The binder covered a largely helical surface on a carrier domain-containing protein from Streptomyces phaeoluteigriseus, where a strip of charged side chains ran into a more hydrophobic patch and a loop. The binder was a nanobody of 113 residues, numbered sequentially along its chain.

Target: MNVEPSLTERRLIDEVIAPLLGFAPTELDRDLTELGVDSLKILHILDEAETLFAVEFAPSDLRTNLSVAGICAIIDRS

Starting design: EVQLVESGGGVVQPGGSLRLSCVASRINFRSSPMAWYRQTPGNQRDWLATIFPDGKTLYADSVKGRFTVSRDNAKNTVYLQMNSLRPEDTALYYCRDPEYDYWGQGTLVTVSS

Backbone model:
């Protein structure tokens, strides 16, 4: 049925993504560029996520799917 | 089992004020940020405001200066004070605690002449 977001996903959405985009995205597996988010906003999201979750994204992380779910998977394994 | 219950909605004239409440019935949300969203039929849930545990607040440009979010951790309650209401503020209003996968039924605000 519908994908239920994880705790990390809910935090990223409510604390970072929604304040930047103005709404809560529902397609958590789609690459943010496919949702119309430009490259600068994606970098801003990653920077805010590093601060919020006290993590660092490696260059190899940036070559993966940059969806809400993908970003959160990286965060969860840090 | 967690429920977040929104209340305080109603019908007001343009320029009026309302205060919404969001009460967490079975959670301690002292350490959680809380957010307010609103939704009209067929549209996305628009983000309005977030209040963090340390009291920091963020607001959408469309409501900044008119809406104020605050919290009372002793009562597990967050508030949204809405002033200078406009017809375009008519919506279902939701509160969120990201600790829980929960969207309640919301509280309806209608701003009409």
């Amino acid at each position: 049925m519908n994908v239920e977001p994880s705790l990390t996903e809910r935090r990223l959405i409510d604390e970072v993504i929604a304040p930047l985009l103005g709404f809560a995205p529902t397609e958590l597996d789609r690459d943010l560029t496919e949702l119309g988010v430009d490259s600068l906003k994606i970098l801003h999201i990653l920077d805010e996520a590093e601060t919020l979750f006290a993590v660092e994204f490696a260059p190899s992380d940036l070559r993966t799917n940059l969806s809400v779910a993908g970003i959160c998977a990286i965060i969860d394994r840090s | 089992e967690v429920q977040l219950v929104e209340s305080g909605g109603g019908v007001v004239q343009p320029g009026g004020s309302l205060r919404l409440s969001c009460v967490a019935s079975r959670i301690n949300f002292r350490s959680s940020p809380m957010a307010w969203y609103r939704q009209t039929p067929g549209n996305q849930r628009d983000w309005l405001a977030t209040i963090f545990p340390d009291g920091k607040t963020l607001y959408a440009d469309s409501v900044k200066g008119r809406f104020t979010v605050s919290r009372d951790n002793a009562k597990n309650t967050v508030y949204l004070q809405m002033n200078s209401l406009r017809p375009e503020d008519t919506a279902l209003y939701y509160c969120r605690d990201p600790e829980y996968d929960y969207w309640g039924q919301g509280t309806l605000v209608t701003v009409s002449s």

In the starting model, the nanobody's CDR3 loop lay over target residues E4, L7, R10, R11 and D14, while CDR1 and CDR2 reached E15 and P19. Its framework residues Y37, Q44, R45 and W47 met target D14, A18, P19 and the loop from G22 to A24. All structures here were computed, and each mutation's effect was judged from the predicted interface, not measured. Every mutation was made in the binder, on the best design so far, called the running best.

## Mutant 1: Y100W

Y100W was predicted to bind far more weakly than the running best. In CDR3, Y100 had only grazed target R10, yet with tryptophan the binder could not be placed reliably. So light a contact did not explain the loss, although the larger ring may have disturbed the loop.

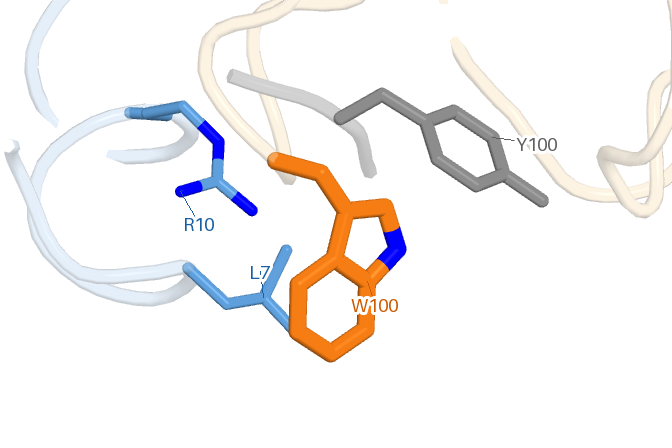
Y100W near target L7 and R10, with the old side chain gray, the new one orange and target residues blue. In every panel, a dashed line is a polar contact in that particular model; the text counts only contacts that most of the models share.

## Mutant 2: P33K, R96K, D101E

The variant with P33K, R96K and D101E bound much worse in the prediction. P33 in CDR1 had rested against target E15. In CDR3, R96 had formed a salt bridge with target D14, and D101 had sat near the like-charged E4. Both CDR3 mutations conserved charge, but no dependable complex emerged, and no single mutation could be blamed.

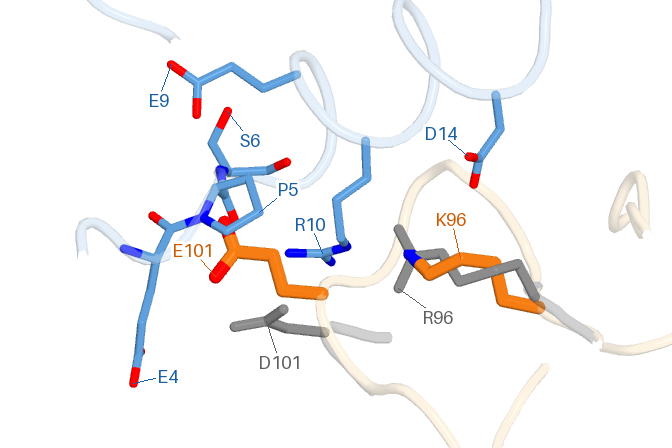
D101E and R96K beside target E4, R10 and D14.

## Mutant 3: L58I, P98Q, E99I

Once L58I, P98Q and E99I were made, the modelled grip was far looser than that of the running best. L58 in CDR2 had touched target P19. P98 had nestled against target R10, R11 and D14, and E99 against L7, both making backbone hydrogen bonds to R10. The new binding position was uncertain, perhaps because the CDR3 backbone had changed shape.

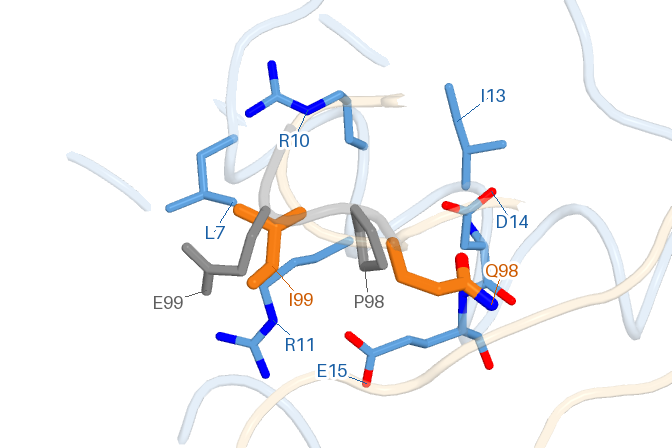
P98Q and E99I with target L7, R10, R11 and D14.

## Mutant 4: T50A, L58F, Y100H

With T50A, L58F and Y100H in place, the running best remained by far the better predicted binder. T50 in CDR2 had brushed target D14 and P19, L58 had leaned on P19, and Y100 had skimmed R10. The mutant found no well-defined position, and these modest contacts did not reveal why.

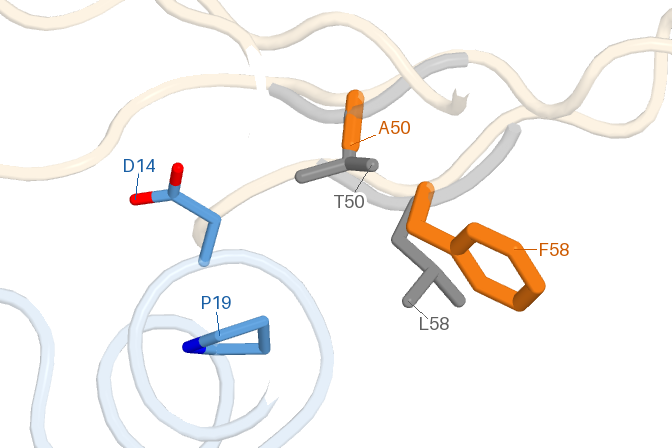
L58F and T50A near target D14 and P19.

## Mutant 5: P33S, K56R, D101Y

After P33S, K56R and D101Y, the predicted interaction was strengthened. S33 kept the contact with target E15 and added a hydrogen bond, which proline's side chain cannot make. Y101 lay against target E4 and R10, removing the negative charge beside E4. Position 56 in CDR2 made no lasting contact before or after. The hydrogen bond and the relief of repulsion were both plausible causes, but neither was isolated. This mutant became the running best.

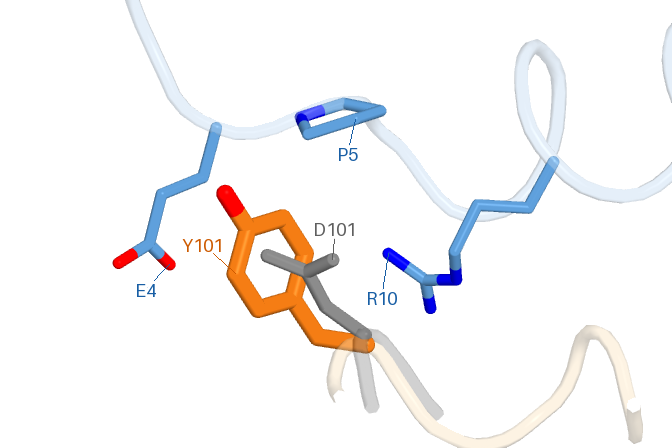
D101Y beside target E4, P5 and R10.

## Mutant 6: R96H, P98A

R96H with P98A was computed to be about equivalent to the running best. H96 replaced the salt bridge to target D14 with a hydrogen bond and no longer set a full positive charge beside R10. A98 preserved the backbone hydrogen bond to R10 and the contacts with R10 and R11. Binder A35 gained contact with D14, while Y101 lost R10. The changes apparently balanced, and the pair was not kept.

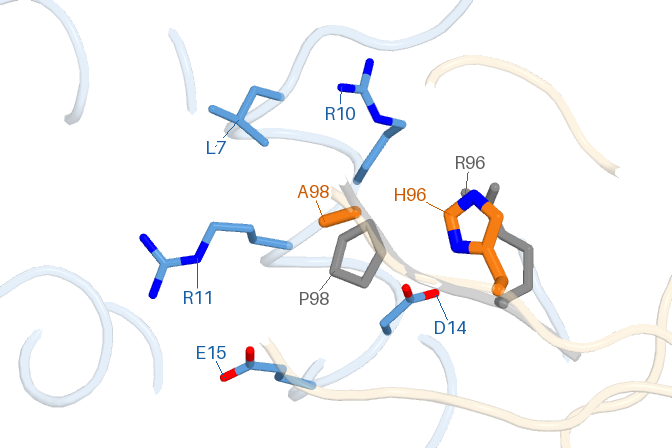
P98A and R96H with target R10, R11 and D14.

## Mutant 7: F52T, Y102P

The variant carrying F52T and Y102P was predicted to bind about as well. In CDR2, T52 gave up the ring's contact with target E15, and in CDR3, P102 lost a faint touch on E4. Binder T50 also lost its hydrogen bond to the D14 backbone, and L58 left P19. These contacts seemed dispensable here, but the running best stayed unchanged.

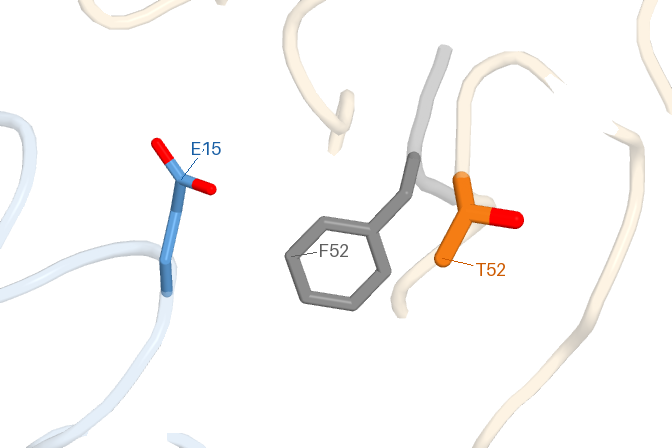
F52T near target E15.

## Mutant 8: S33H

With S33H, the modelled binder held the target more loosely than the running best did. Histidine reached further than serine, touching target R11, D14 and E15 and hydrogen bonding to both acids. However, binder W47 lost contact with G22, and P98 no longer pressed against R10. The larger side chain may have won its local contacts by shifting the rest of the interface.

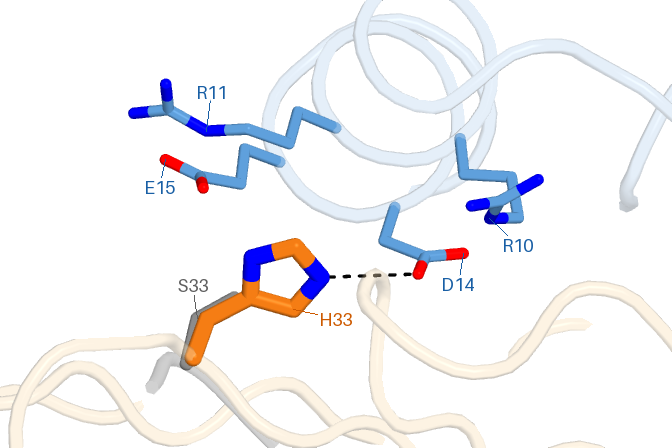
S33H among target R11, D14 and E15.

## Mutant 9: F52R

When F52R was made, the running best was roughly matched in predicted binding. Arginine might have paired with target E15, but it merely brushed the residue that phenylalanine had lain against. The T50 hydrogen bond disappeared, as did the contacts of L58 with target P19 and E99 with L7. A nearby opposite charge did not guarantee a salt bridge, and F52 was retained.

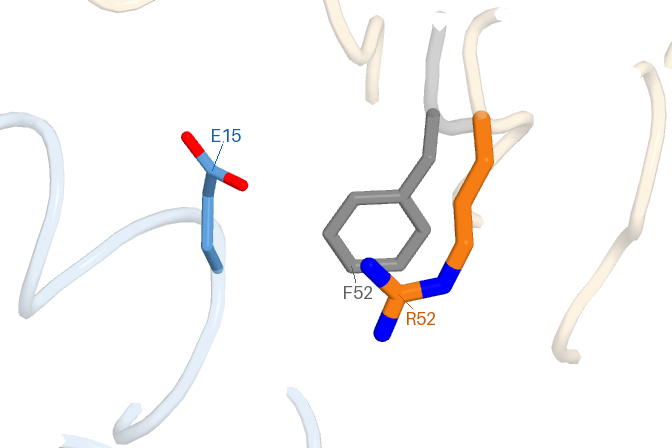
F52R beside target E15.

## Mutant 10: L58Y

After L58Y, the computed interaction was stronger. Like leucine, tyrosine rested on target P19, and aromatic rings often sit well against proline. Binder A35 and Y37 gained contact with target D14, Y37 left A18 and A24, and Q44 moved from F23 to T26. The benefit may therefore have come from a reseating of the binder rather than from the ring itself. This mutant became the running best.

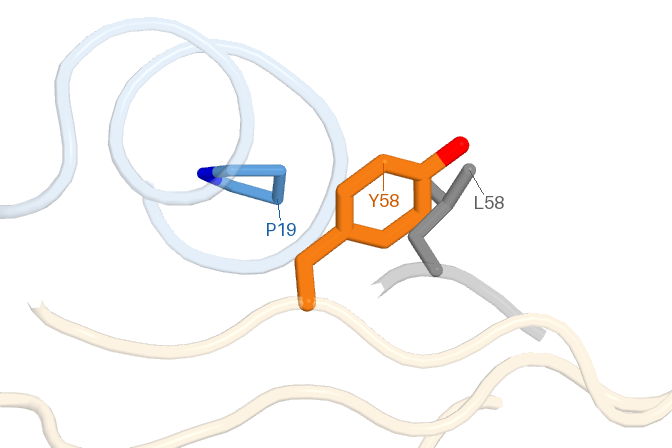
L58Y next to target P19.

## Mutant 11: P98S

P98S was far weaker than the running best in the prediction. Serine lost proline's backbone hydrogen bond to target R10 and its contacts with R10, R11 and D14, bonding to E15 instead. Binder Y101 gained a hydrogen bond to E4, but R96 now sat near the like charge of R10. The polar residue seemed to have drawn CDR3 out of its seat.

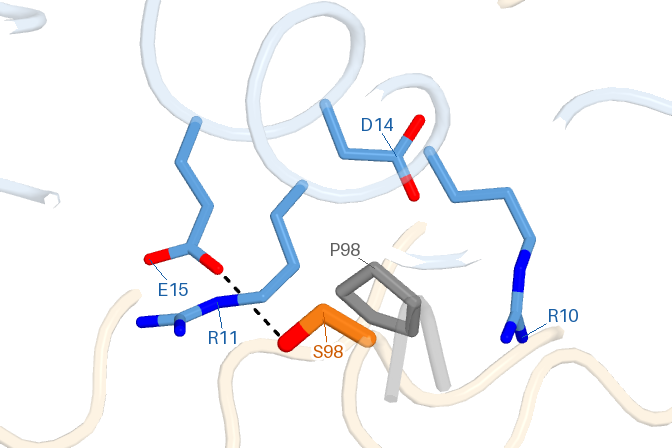
P98S with target R10, R11, D14 and E15.

## Mutant 12: P98L

The P98L variant was predicted to bind much worse, and its position on the target could not be established. Leucine is nonpolar like proline, but it is bulkier and leaves the backbone freer. The site against target R10, R11 and D14 probably needed a compact shape as well as nonpolar character.

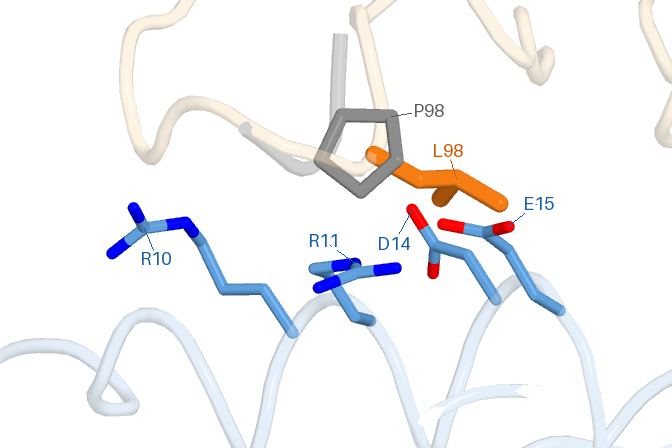
P98L with target R10, R11 and D14.

## Mutant 13: S33D

Once S33D was made, the expected grip was far looser, and no convincing complex formed in the model. Serine had hydrogen bonded to target E15. Aspartate normally cannot donate such a bond, and its negative charge would probably repel the glutamate.

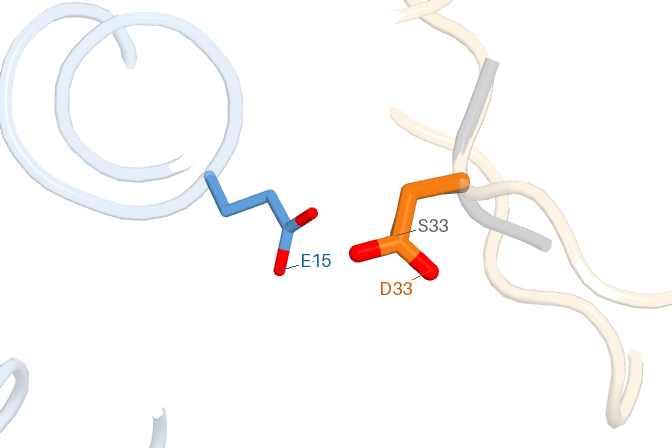
S33D beside target E15.

## Mutant 14: S33N

With S33N, the running best was again much the better predicted binder, and the mutant's placement was unresolved. Asparagine is neutral and could have donated a hydrogen bond to target E15, so charge alone could not explain this position. Together with histidine and aspartate, it suggested little room for a side chain reaching further than serine.

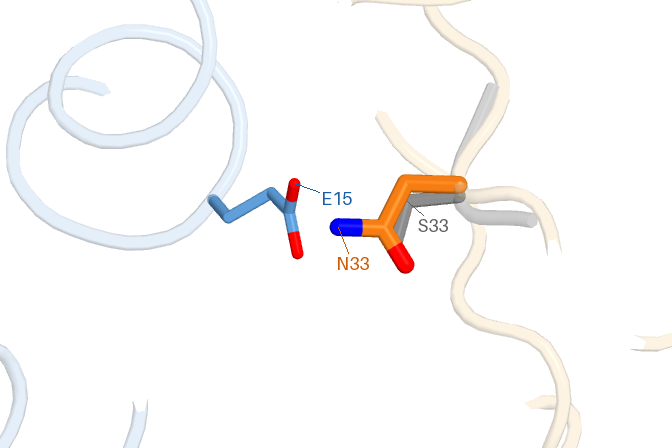
S33N beside target E15.

## Mutant 15: F52H, R96S, P98R

After F52H, R96S and P98R, the modelled interaction was severely undermined, leaving no trustworthy arrangement. The mutations changed the ring against target E15, removed the salt bridge to D14, and put a long, positive side chain where proline had met R10 and R11. The CDR3 changes were the likelier causes, though they were not separated.

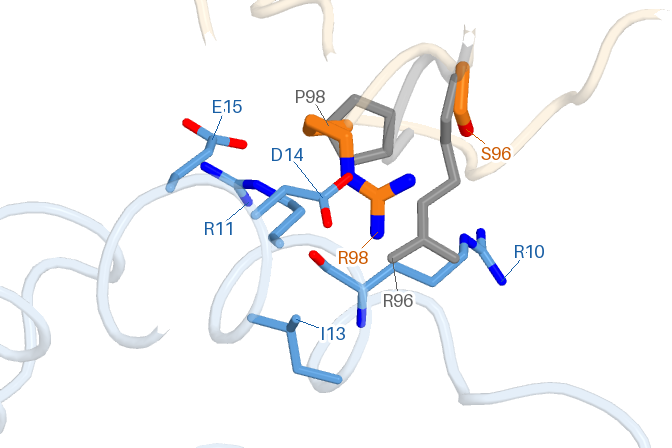
P98R and R96S with target R10, R11, D14 and E15.

## Mutant 16: T50N, P98Y

T50N with P98Y was computed to be far weaker than the running best. T50 had hydrogen bonded to the backbone of target D14, and P98 had fitted against R10, R11 and D14. No new contacts could be assigned with confidence. Crowding by tyrosine would agree with the leucine result, but T50N may also have contributed.

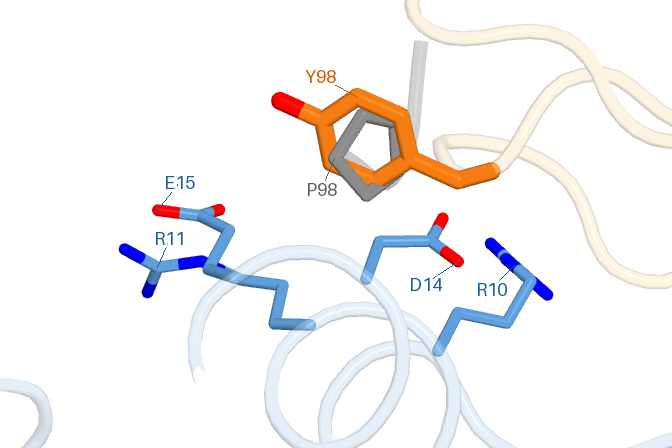
P98Y among target R10, R11 and D14.

## Mutant 17: A35G, R96F, Y101F

The variant with A35G, R96F and Y101F was predicted to bind much worse and had no settled position. It lost the CDR1 methyl group against target D14, the salt bridge to that residue, and the hydroxyl of the ring beside E4. Leaving D14 against a nonpolar ring may have been costly, but the mutations were not tested singly.

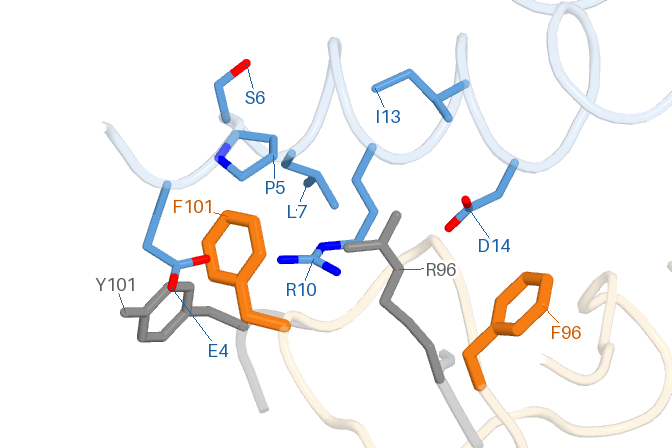
Y101F and R96F near target E4, R10 and D14.

## Mutant 18: Y58G, E99K

Once Y58G and E99K were made, the binder was predicted to grip more tightly than the running best. G58 only skimmed target P19, and K99, like the glutamate before it, lightly touched L7, R10 and R11. Framework residue D61 gained contact with target G22, while R96 lay near the like-charged R10. These contacts did not readily explain the gain, although removing the ring may have let the framework settle against the target loop. This mutant became the running best.

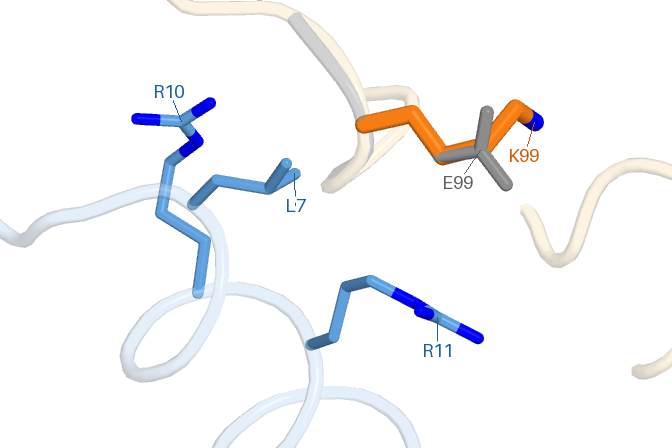
E99K near target L7, R10 and R11.

## Mutant 19: R96D

With R96D, the running best remained the better binder in the prediction. Aspartate turned the repulsion with target R10 into a salt bridge but surrendered the bridge to D14. Binder Y37 gained a hydrogen bond to R10, W47 shifted from A24 toward D14, A35 lost D14, and Q44 lost T26. Pairing with D14 appeared to be worth more than pairing with R10.

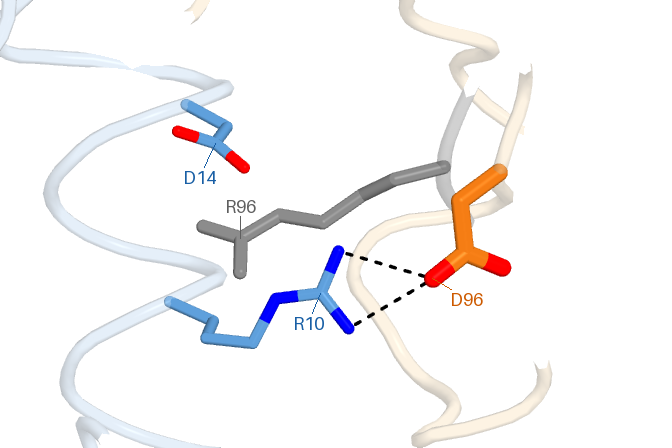
R96D with target R10 and D14.

## The resulting design

The best design overall was mutant 18, which differed from the start by P33S, K56R, L58G, E99K and D101Y. Its interface was modelled with confidence, and its predicted binding was far better than that of the starting design.

Final design: EVQLVESGGGVVQPGGSLRLSCVASRINFRSSSMAWYRQTPGNQRDWLATIFPDGRTGYADSVKGRFTVSRDNAKNTVYLQMNSLRPEDTALYYCRDPKYYYWGQGTLVTVSS

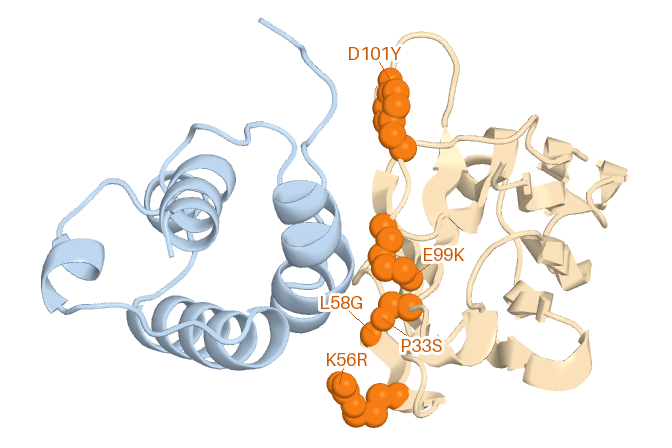
The whole final complex, with the target pale blue, the binder pale orange and side chains that differ from the start shown as orange spheres.

## What the target wanted

The predictions favored an interface centered on target R10, D14 and E15. Binder position 98 needed a compact, nonpolar residue whose backbone bonded to R10: proline, or alanine when accompanied by H96. Position 96 did best with a hydrogen bond donor for D14, either arginine or that histidine, while A35, Y37 and T50 surrounded the same aspartate. Position 33 favored a small serine bonding to E15. Tyrosine at 101 suited E4 and R10, although it was never tested alone. Framework residues W47, D61 and Q44 covered the hydrophobic patch and loop from target A18 to T26.

Position 52 tolerated threonine or arginine, and position 58 appeared in improved designs as both tyrosine and glycine, so neither seemed to demand one kind of side chain. The predictions argued against bulky or polar residues at 98, larger or acidic replacements for S33, an acid at 96, and tryptophan at 100.